The target is a TetR family transcriptional regulator from Actinomycetes: MPRIDAPTIAEHRAHRRRVLLDAARALLVENPHEAPSLTAVAARAGLPRSSVYEYFPSAKDMLLELVQEVLPNWSRRVNAAMDAAGTPGEKVLAYATANLRLVAEGEHALATALIQSVPGDQVDASTQLMHDQMSQPLCAAVEQLGVPDPATTARLISSVVYTASRMIEDGAETSAVDARVRELLAPFLLGHV

The starting design is a 63-residue minibinder: MDLSGLSREEQKAQLEEFADYGLQKAKELYDEAEESGSSDTFEANILYDAGYDLREFIEIFFN

The two are predicted to dock like this:
Amino acid sequence: MPRIDAPTIAEHRAHRRRVLLDAARALLVENPHEAPSLTAVAARAGLPRSSVYEYFPSAKDMLLELVQEVLPNWSRRVNAAMDAAGTPGEKVLAYATANLRLVAEGEHALATALIQSVPGDQVDASTQLMHDQMSQPLCAAVEQLGVPDPATTARLISSVVYTASRMIEDGAETSAVDARVRELLAPFLLGHV
Amino acid sequence: MDLSGLSREEQKAQLEEFADYGLQKAKELYDEAEESGSSDTFEANILYDAGYDLREFIEIFFN
Repeated sequence: MPRIDAPTIAEHRAHRRRVLLDAARALLVENPHEAPSLTAVAARAGLPRSSVYEYFPSAKDMLLELVQEVLPNWSRRVNAAMDAAGTPGEKVLAYATANLRLVAEGEHALATALIQSVPGDQVDASTQLMHDQMSQPLCAAVEQLGVPDPATTARLISSVVYTASRMIEDGAETSAVDARVRELLAPFLLGHV
Repeated sequence: MDLSGLSREEQKAQLEEFADYGLQKAKELYDEAEESGSSDTFEANILYDAGYDLREFIEIFFN
């Protein structure tokens, strides 16, 4: 009976589940084109193969849980950066910089590999939630700028950031790409008449 | 390089560079999918749409 300061059964399970998900993330980052097996994840985590089935019935169940962690974390980090900014224009620039930093950390490659590794109908809700969580604050900031066509302007900003993220993944230096994006966007956002 | 501001011509040129890059990268990804027999064009589709969004914006905003 665990009546001292030892972790509960739930806390032990949460920790081991965390270790397995971290292993799955690492394997997918190393090989984005091949979904990791439960056997490979157990080996990476230093756990017996048989013990991993206590947590995940299948590799797909494990990857679905990782989707539900990775996509909201991306949105949360972008939104935190935007919330810290003061003006609507600064929020747009924070949106851009935060996305490029996440890409530089490998989070885009991870998210793409995850979405491609599971059935589309099982990730659609998570993908839509991520899209809504990021696009809603961006659209709100753009509307506060008072531009004539906020939807087109938000689409422009997203397209610049997405294209810039591919430059980073192709080897461009993150700080240089960020500076180019900020230079491109800032006169539009701050000097707008 | 003058970091205090971009001329209208410089802004257009930078948007064109981003659009061209995105469209070229999309083409590379479509070619890779075809060569490997993969039906996975998710990333290529997003880049294609992004590049054409930039082209559309350039047309509206600068022409």

The site is mostly helical. The binder's first helix lies against target M167, V181 and L184, bordered by D170 and R180, while its second runs past target R155, S159, Y162 and R166. Every structure here is computed, and every verdict on binding comes from those models rather than from measurement. Each round makes swaps in the template, the best binder so far.

Q: If F18->E and F61->L were made, would predicted binding suffer?

A: Yes, severely. In the template, first-helix F18 nestles among target V160, A164, M167 and V181, while second-helix F61 touches target F188. The variant cannot be placed reliably. Burying a charge is probably costly, though either swap could contribute.

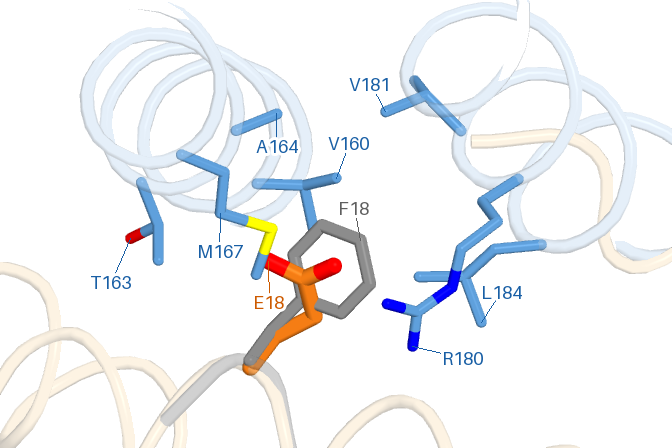
F18->E overlaid on the earlier pose near target V160, M167 and V181, with the old side chain gray, the new orange and target residues blue. Only one of the repeated predictions is pictured each time, with dashes for its possible hydrogen bonds; the description keeps to bonds found in a majority of the models.

Q: With L15->K and F57->Y, is the binder predicted to hold more tightly than the template?

A: No, far less tightly. L15 originally meets target L184, and F57 meets target L156 and F188. No dependable pose emerges, perhaps because both swaps bring polar groups to greasy surfaces.

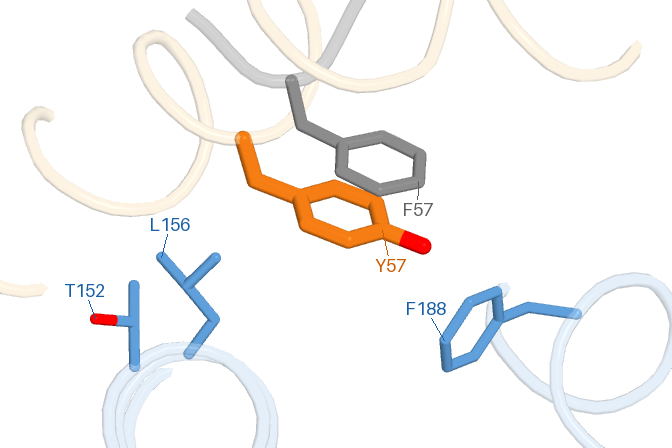
F57->Y beside target T152, L156 and F188.

Q: What is the call on F18->L with D53->N: keep, cut or indifferent?

A: Cut; modelled binding is much worse. The smaller leucine reaches only target V160 and T163. Asparagine hydrogen-bonds to target R155 and S159 but cannot retain aspartate's salt bridge to R155. Both losses plausibly matter.

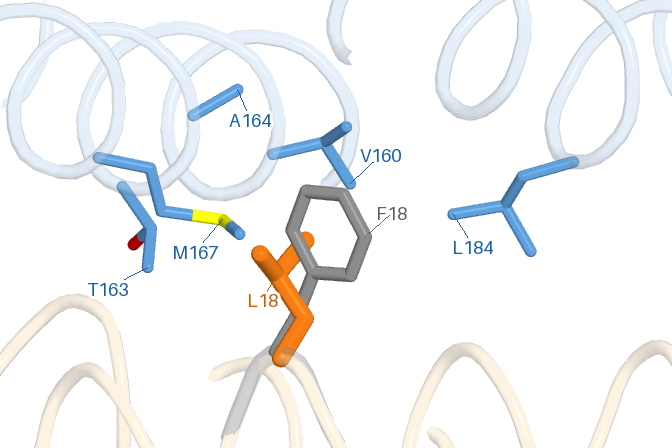
F18->L in the new pose, near target V160, T163 and M167.

Q: After E17->V and E43->S, does predicted binding go down?

A: Yes, sharply. The glutamates form salt bridges with target R180 and R166, respectively. Valine finds no stable partner, and the short serine only grazes target T112 and R166, so each helix loses a charge pair.

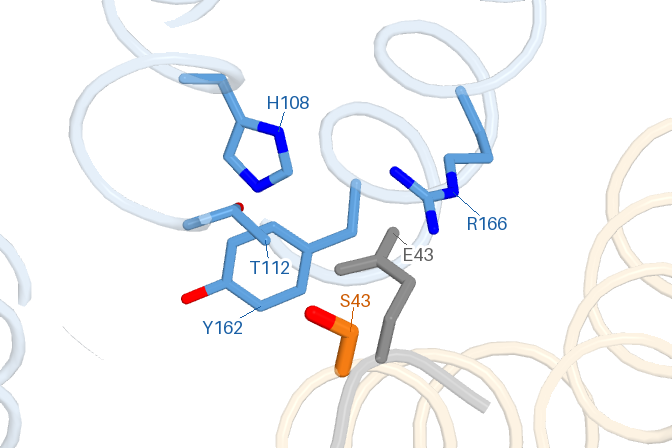
E43->S near target T112, Y162 and R166.

Q: Does a variant with F42->S and E43->M gain or lose computed affinity?

A: It loses a great deal. Position 42 gives up a faint touch on target I115. M43 meets target H33 and A113, abandoning glutamate's bonds to target Y162 and R166. This again suggests that the acid is useful.

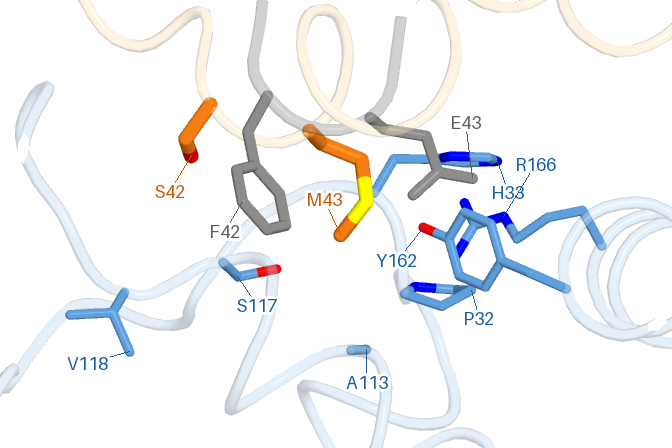
E43->M and F42->S with target H33, A113, Y162 and R166.

Q: Where does E17->M with E56->D stand relative to the template?

A: Behind it in predicted binding. Methionine trades the salt bridge to target R180 for contact with target M167. Aspartate keeps the charge at 56 but seems too short to reach target R155.

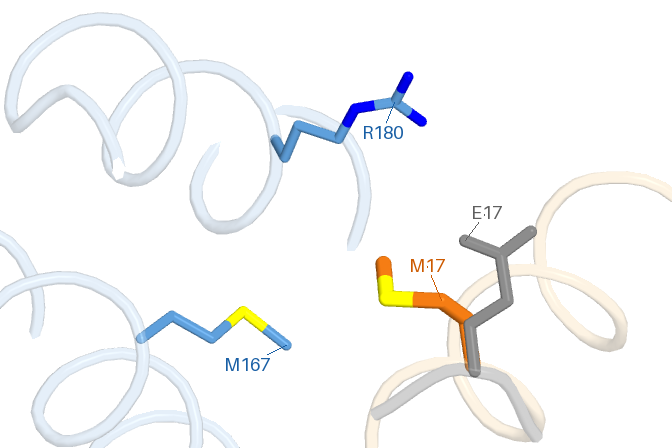
E17->M near target M167 and R180.

Q: If L15->M and L47->E were made, would modelled binding suffer?

A: No, it would hold roughly steady, so the template stays. M15 retains target L184 and adds V160. Where L47 rests against target Y162 and R166, glutamate makes a hydrogen bond and a salt bridge. The binder shifts, however, and its E43 loses a hydrogen bond to target Y162, perhaps offsetting the gains.

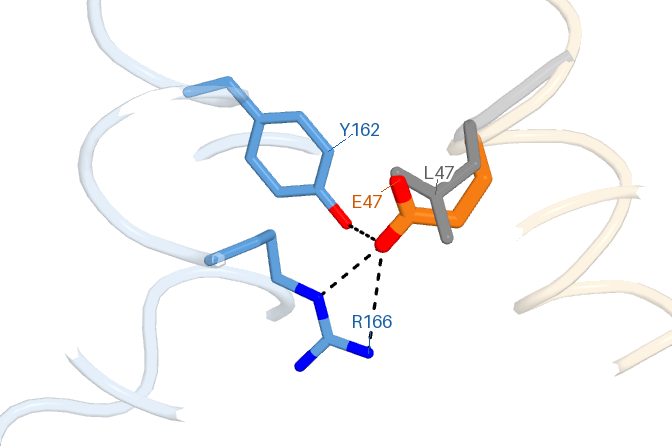
L47->E in the new pose, beside target Y162 and R166.

Q: Do G22->L and F61->L give tighter predicted binding than the template?

A: No, far weaker, with no trustworthy pose. G22 lies just against target T163, where leucine may not fit. Removing the F61 ring from target F188 is also suspect, as in the first round.

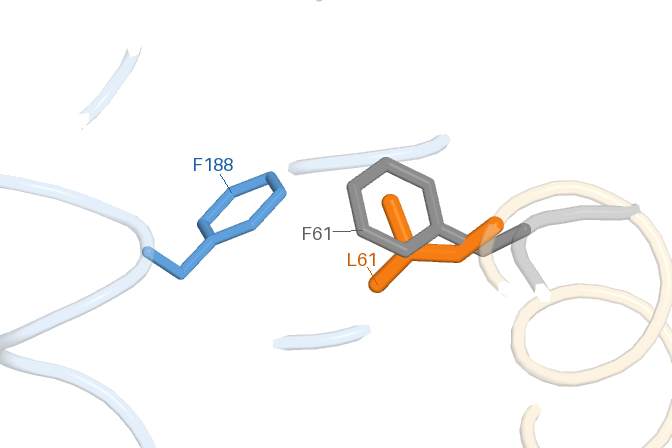
F61->L overlaid on the earlier pose beside target F188.

Q: Keep, cut or indifferent: L6->R with F18->M?

A: Cut; predicted binding falls steeply. Loop residue L6 ordinarily leans on target E183. The variant's placement is too uncertain to interpret, but flexible methionine may be a poor substitute for the broad ring of F18.

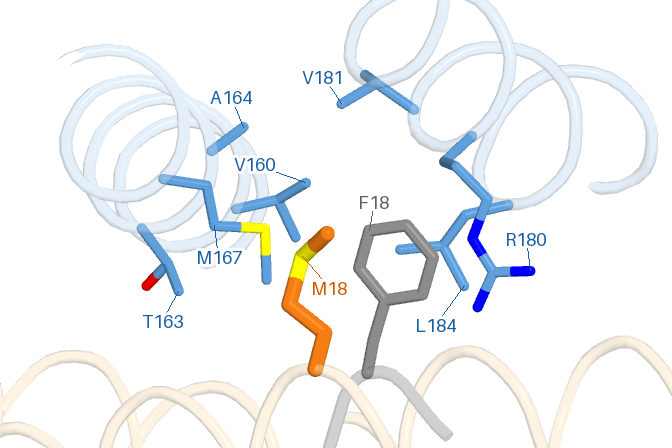
F18->M among target V160, M167, V181 and L184.

Q: Following L6->M and F61->Y, does expected binding drop?

A: No, it rises, and this becomes the template. M6 keeps contact with target E183, adds a backbone-to-backbone hydrogen bond there, and reaches target L184. Y61 leaves target F188 and merely brushes D149. The contacts point toward methionine, but neither swap is tested alone.

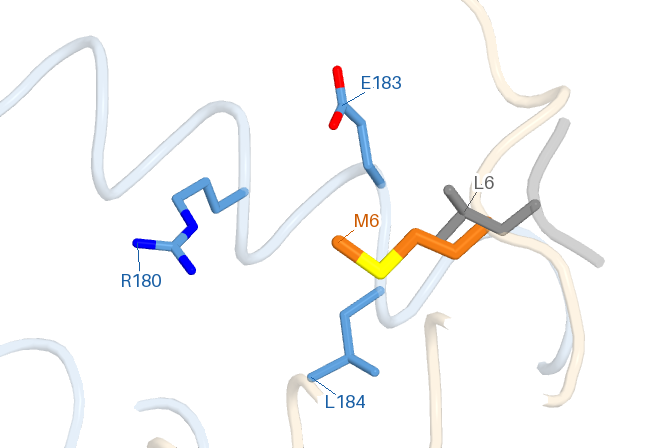
L6->M near target R180, E183 and L184.

Q: Is predicted affinity gained or lost with Q14->N and D53->K?

A: Lost, heavily, and no reliable complex appears. In the template, Q14 hydrogen-bonds to target R180 and D53 pairs with target R155. Asparagine shortens the reach at 14, while lysine probably repels R155.

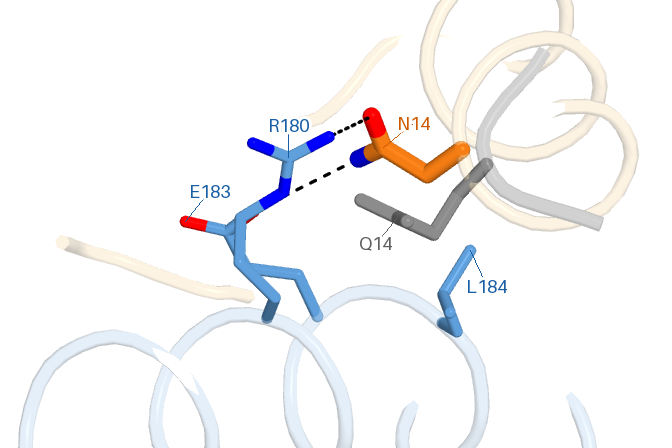
Q14->N near target R180, E183 and L184.

Q: Where do Y21->E and L47->F leave the binder relative to the template?

A: Far behind in computed binding, without a convincing pose. First-helix Y21 lies against target R166 and M167 and hydrogen-bonds to D170. Glutamate would face that acid with a like charge, and phenylalanine at 47 may crowd target Y162.

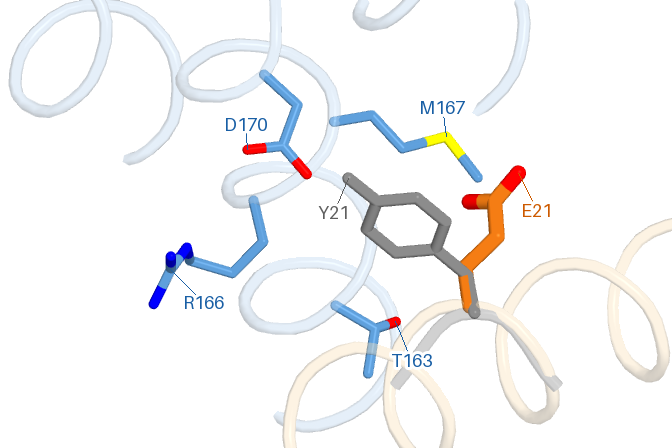
Y21->E overlaid on the earlier pose near target R166, M167 and D170.

Q: If Q14->T and D40->F were made, would predicted binding suffer?

A: No, it would improve, and both swaps enter the template. T14 keeps target L184 but drops the hydrogen bond to R180. In the binder's connecting loop, F40 loses aspartate's hydrogen bond to target Q116 but covers both I115 and Q116. The added nonpolar contact may outweigh those lost bonds.

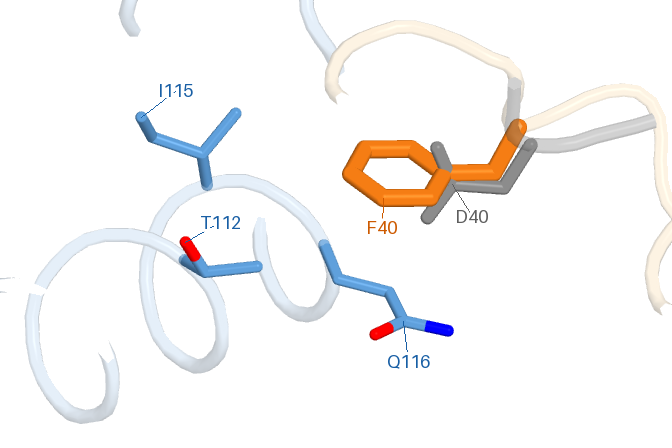
D40->F beside target T112, I115 and Q116.

Q: Is a variant with L3->F and K25->H expected to bind more tightly than the template?

A: No, much less tightly. Loop position 3, previously in glancing contact, now rests on target R182 and E183. H25 hydrogen-bonds to target R166 but forfeits lysine's salt bridge to target D170. That loss, along with binder F40 leaving target I115, may explain the decline.

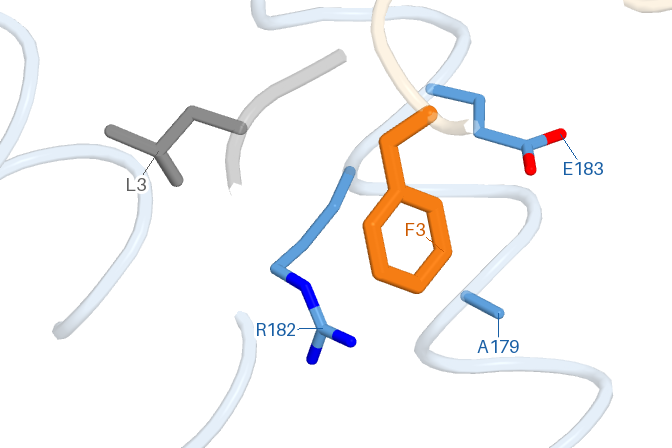
L3->F in the new pose, near target A179, R182 and E183.

Q: What is the call on Y21->E with L47->H: keep, cut or indifferent?

A: Cut; modelled binding is far poorer, and the pose is unresolved. Losing tyrosine's contacts with target M167 and D170 is again a likely cause, although histidine also replaces a leucine that fits against target Y162, T163 and R166.

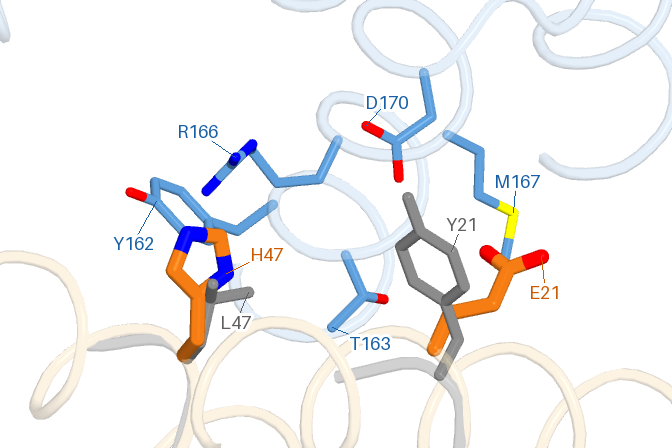
Y21->E and L47->H overlaid on the earlier pose near target Y162, R166 and D170.

Q: After Q11->I and L47->W, does computed binding go down?

A: Yes, a long way, leaving no credible pose. First-helix Q11 hydrogen-bonds to the backbone of target L184, which isoleucine's side chain cannot do. Tryptophan may also be too bulky between target Y162 and R166.

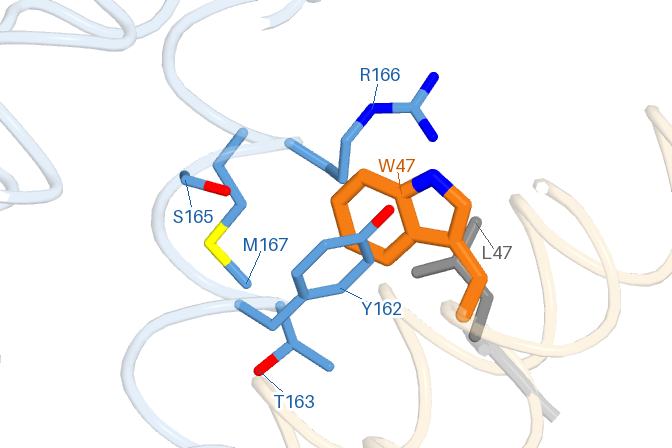
L47->W overlaid on the earlier pose near target Y162, T163 and R166.

Q: Does the binder gain or lose predicted affinity with G22->A and F42->Y?

A: It gains, and both swaps carry forward. Alanine, which favors helices, settles against target T163 where glycine hardly reaches. Y42 keeps the ring's contacts with target I115 and T127 and adds a hydrogen bond to target H131. Either small addition could be responsible.

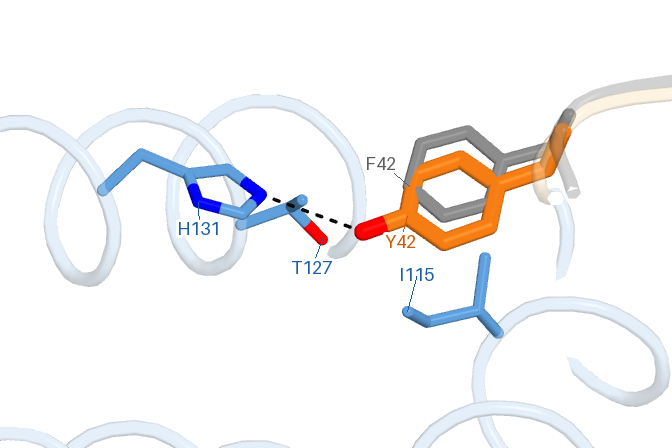
F42->Y beside target I115, T127 and H131.

Q: Where does L3->I with A22->F stand against the template?

A: Far behind in predicted binding, with no secure placement. In the template, L3 touches target A186 and A22 touches target T163. Phenylalanine probably overfills the space at 22, as leucine may, though the swap at 3 cannot be excluded.

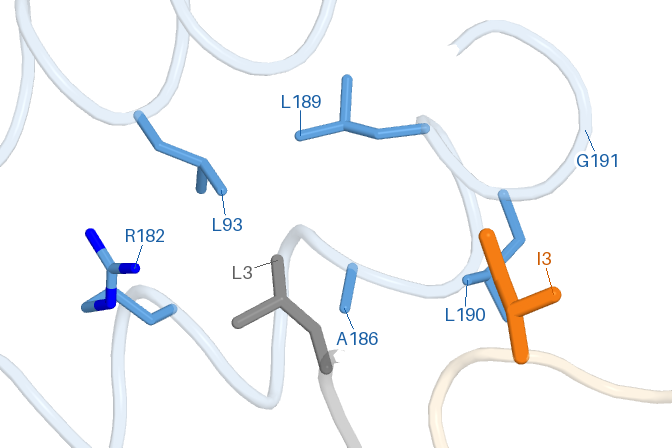
L3->I overlaid on the earlier pose near target R182, A186 and L190.

The best design carries L6->M, Q14->T, G22->A, D40->F, F42->Y and F61->Y, and is predicted to bind far better than the start: MDLSGMSREEQKATLEEFADYALQKAKELYDEAEESGSSFTYEANILYDAGYDLREFIEIYFN

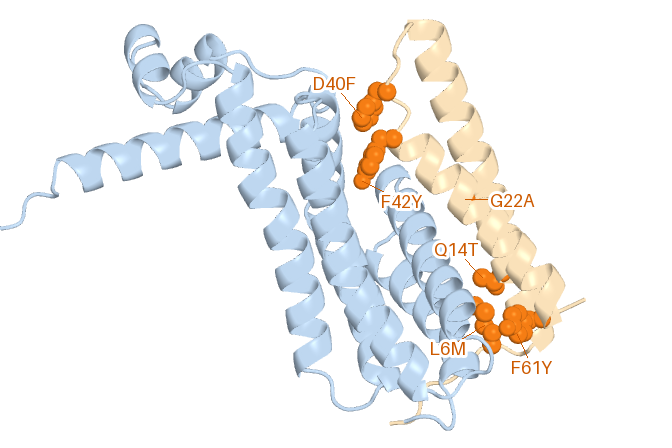
The final complex, with the target pale blue, the binder pale orange and the changed side chains as orange spheres.

What, then, does this target want? Because the swaps come in pairs, preferences at single positions remain inferences. On the binder's first helix, the predictions favor aromatic F18 in the hollow around target V160, M167 and V181, Y21 and K25 bonding to target D170, and a small alanine at 22. Binder M6, Q11, T14 and L15 gather around target L184, with M6 and Q11 also bonding to the target's backbone.

Further along, they favor rings at binder 40 and 42 over target I115, and nonpolar F57 against target L156 and F188. Acids at binder 17, 43 and 53 answer target R180, R166 and R155. Position 47 accepts leucine or, with a shifted pose, glutamate.

The models argue against replacing the rings at 18 and 21, adding bulk at 22, putting a ring at 47, or stripping away the charges that pair with the target's arginines and D170.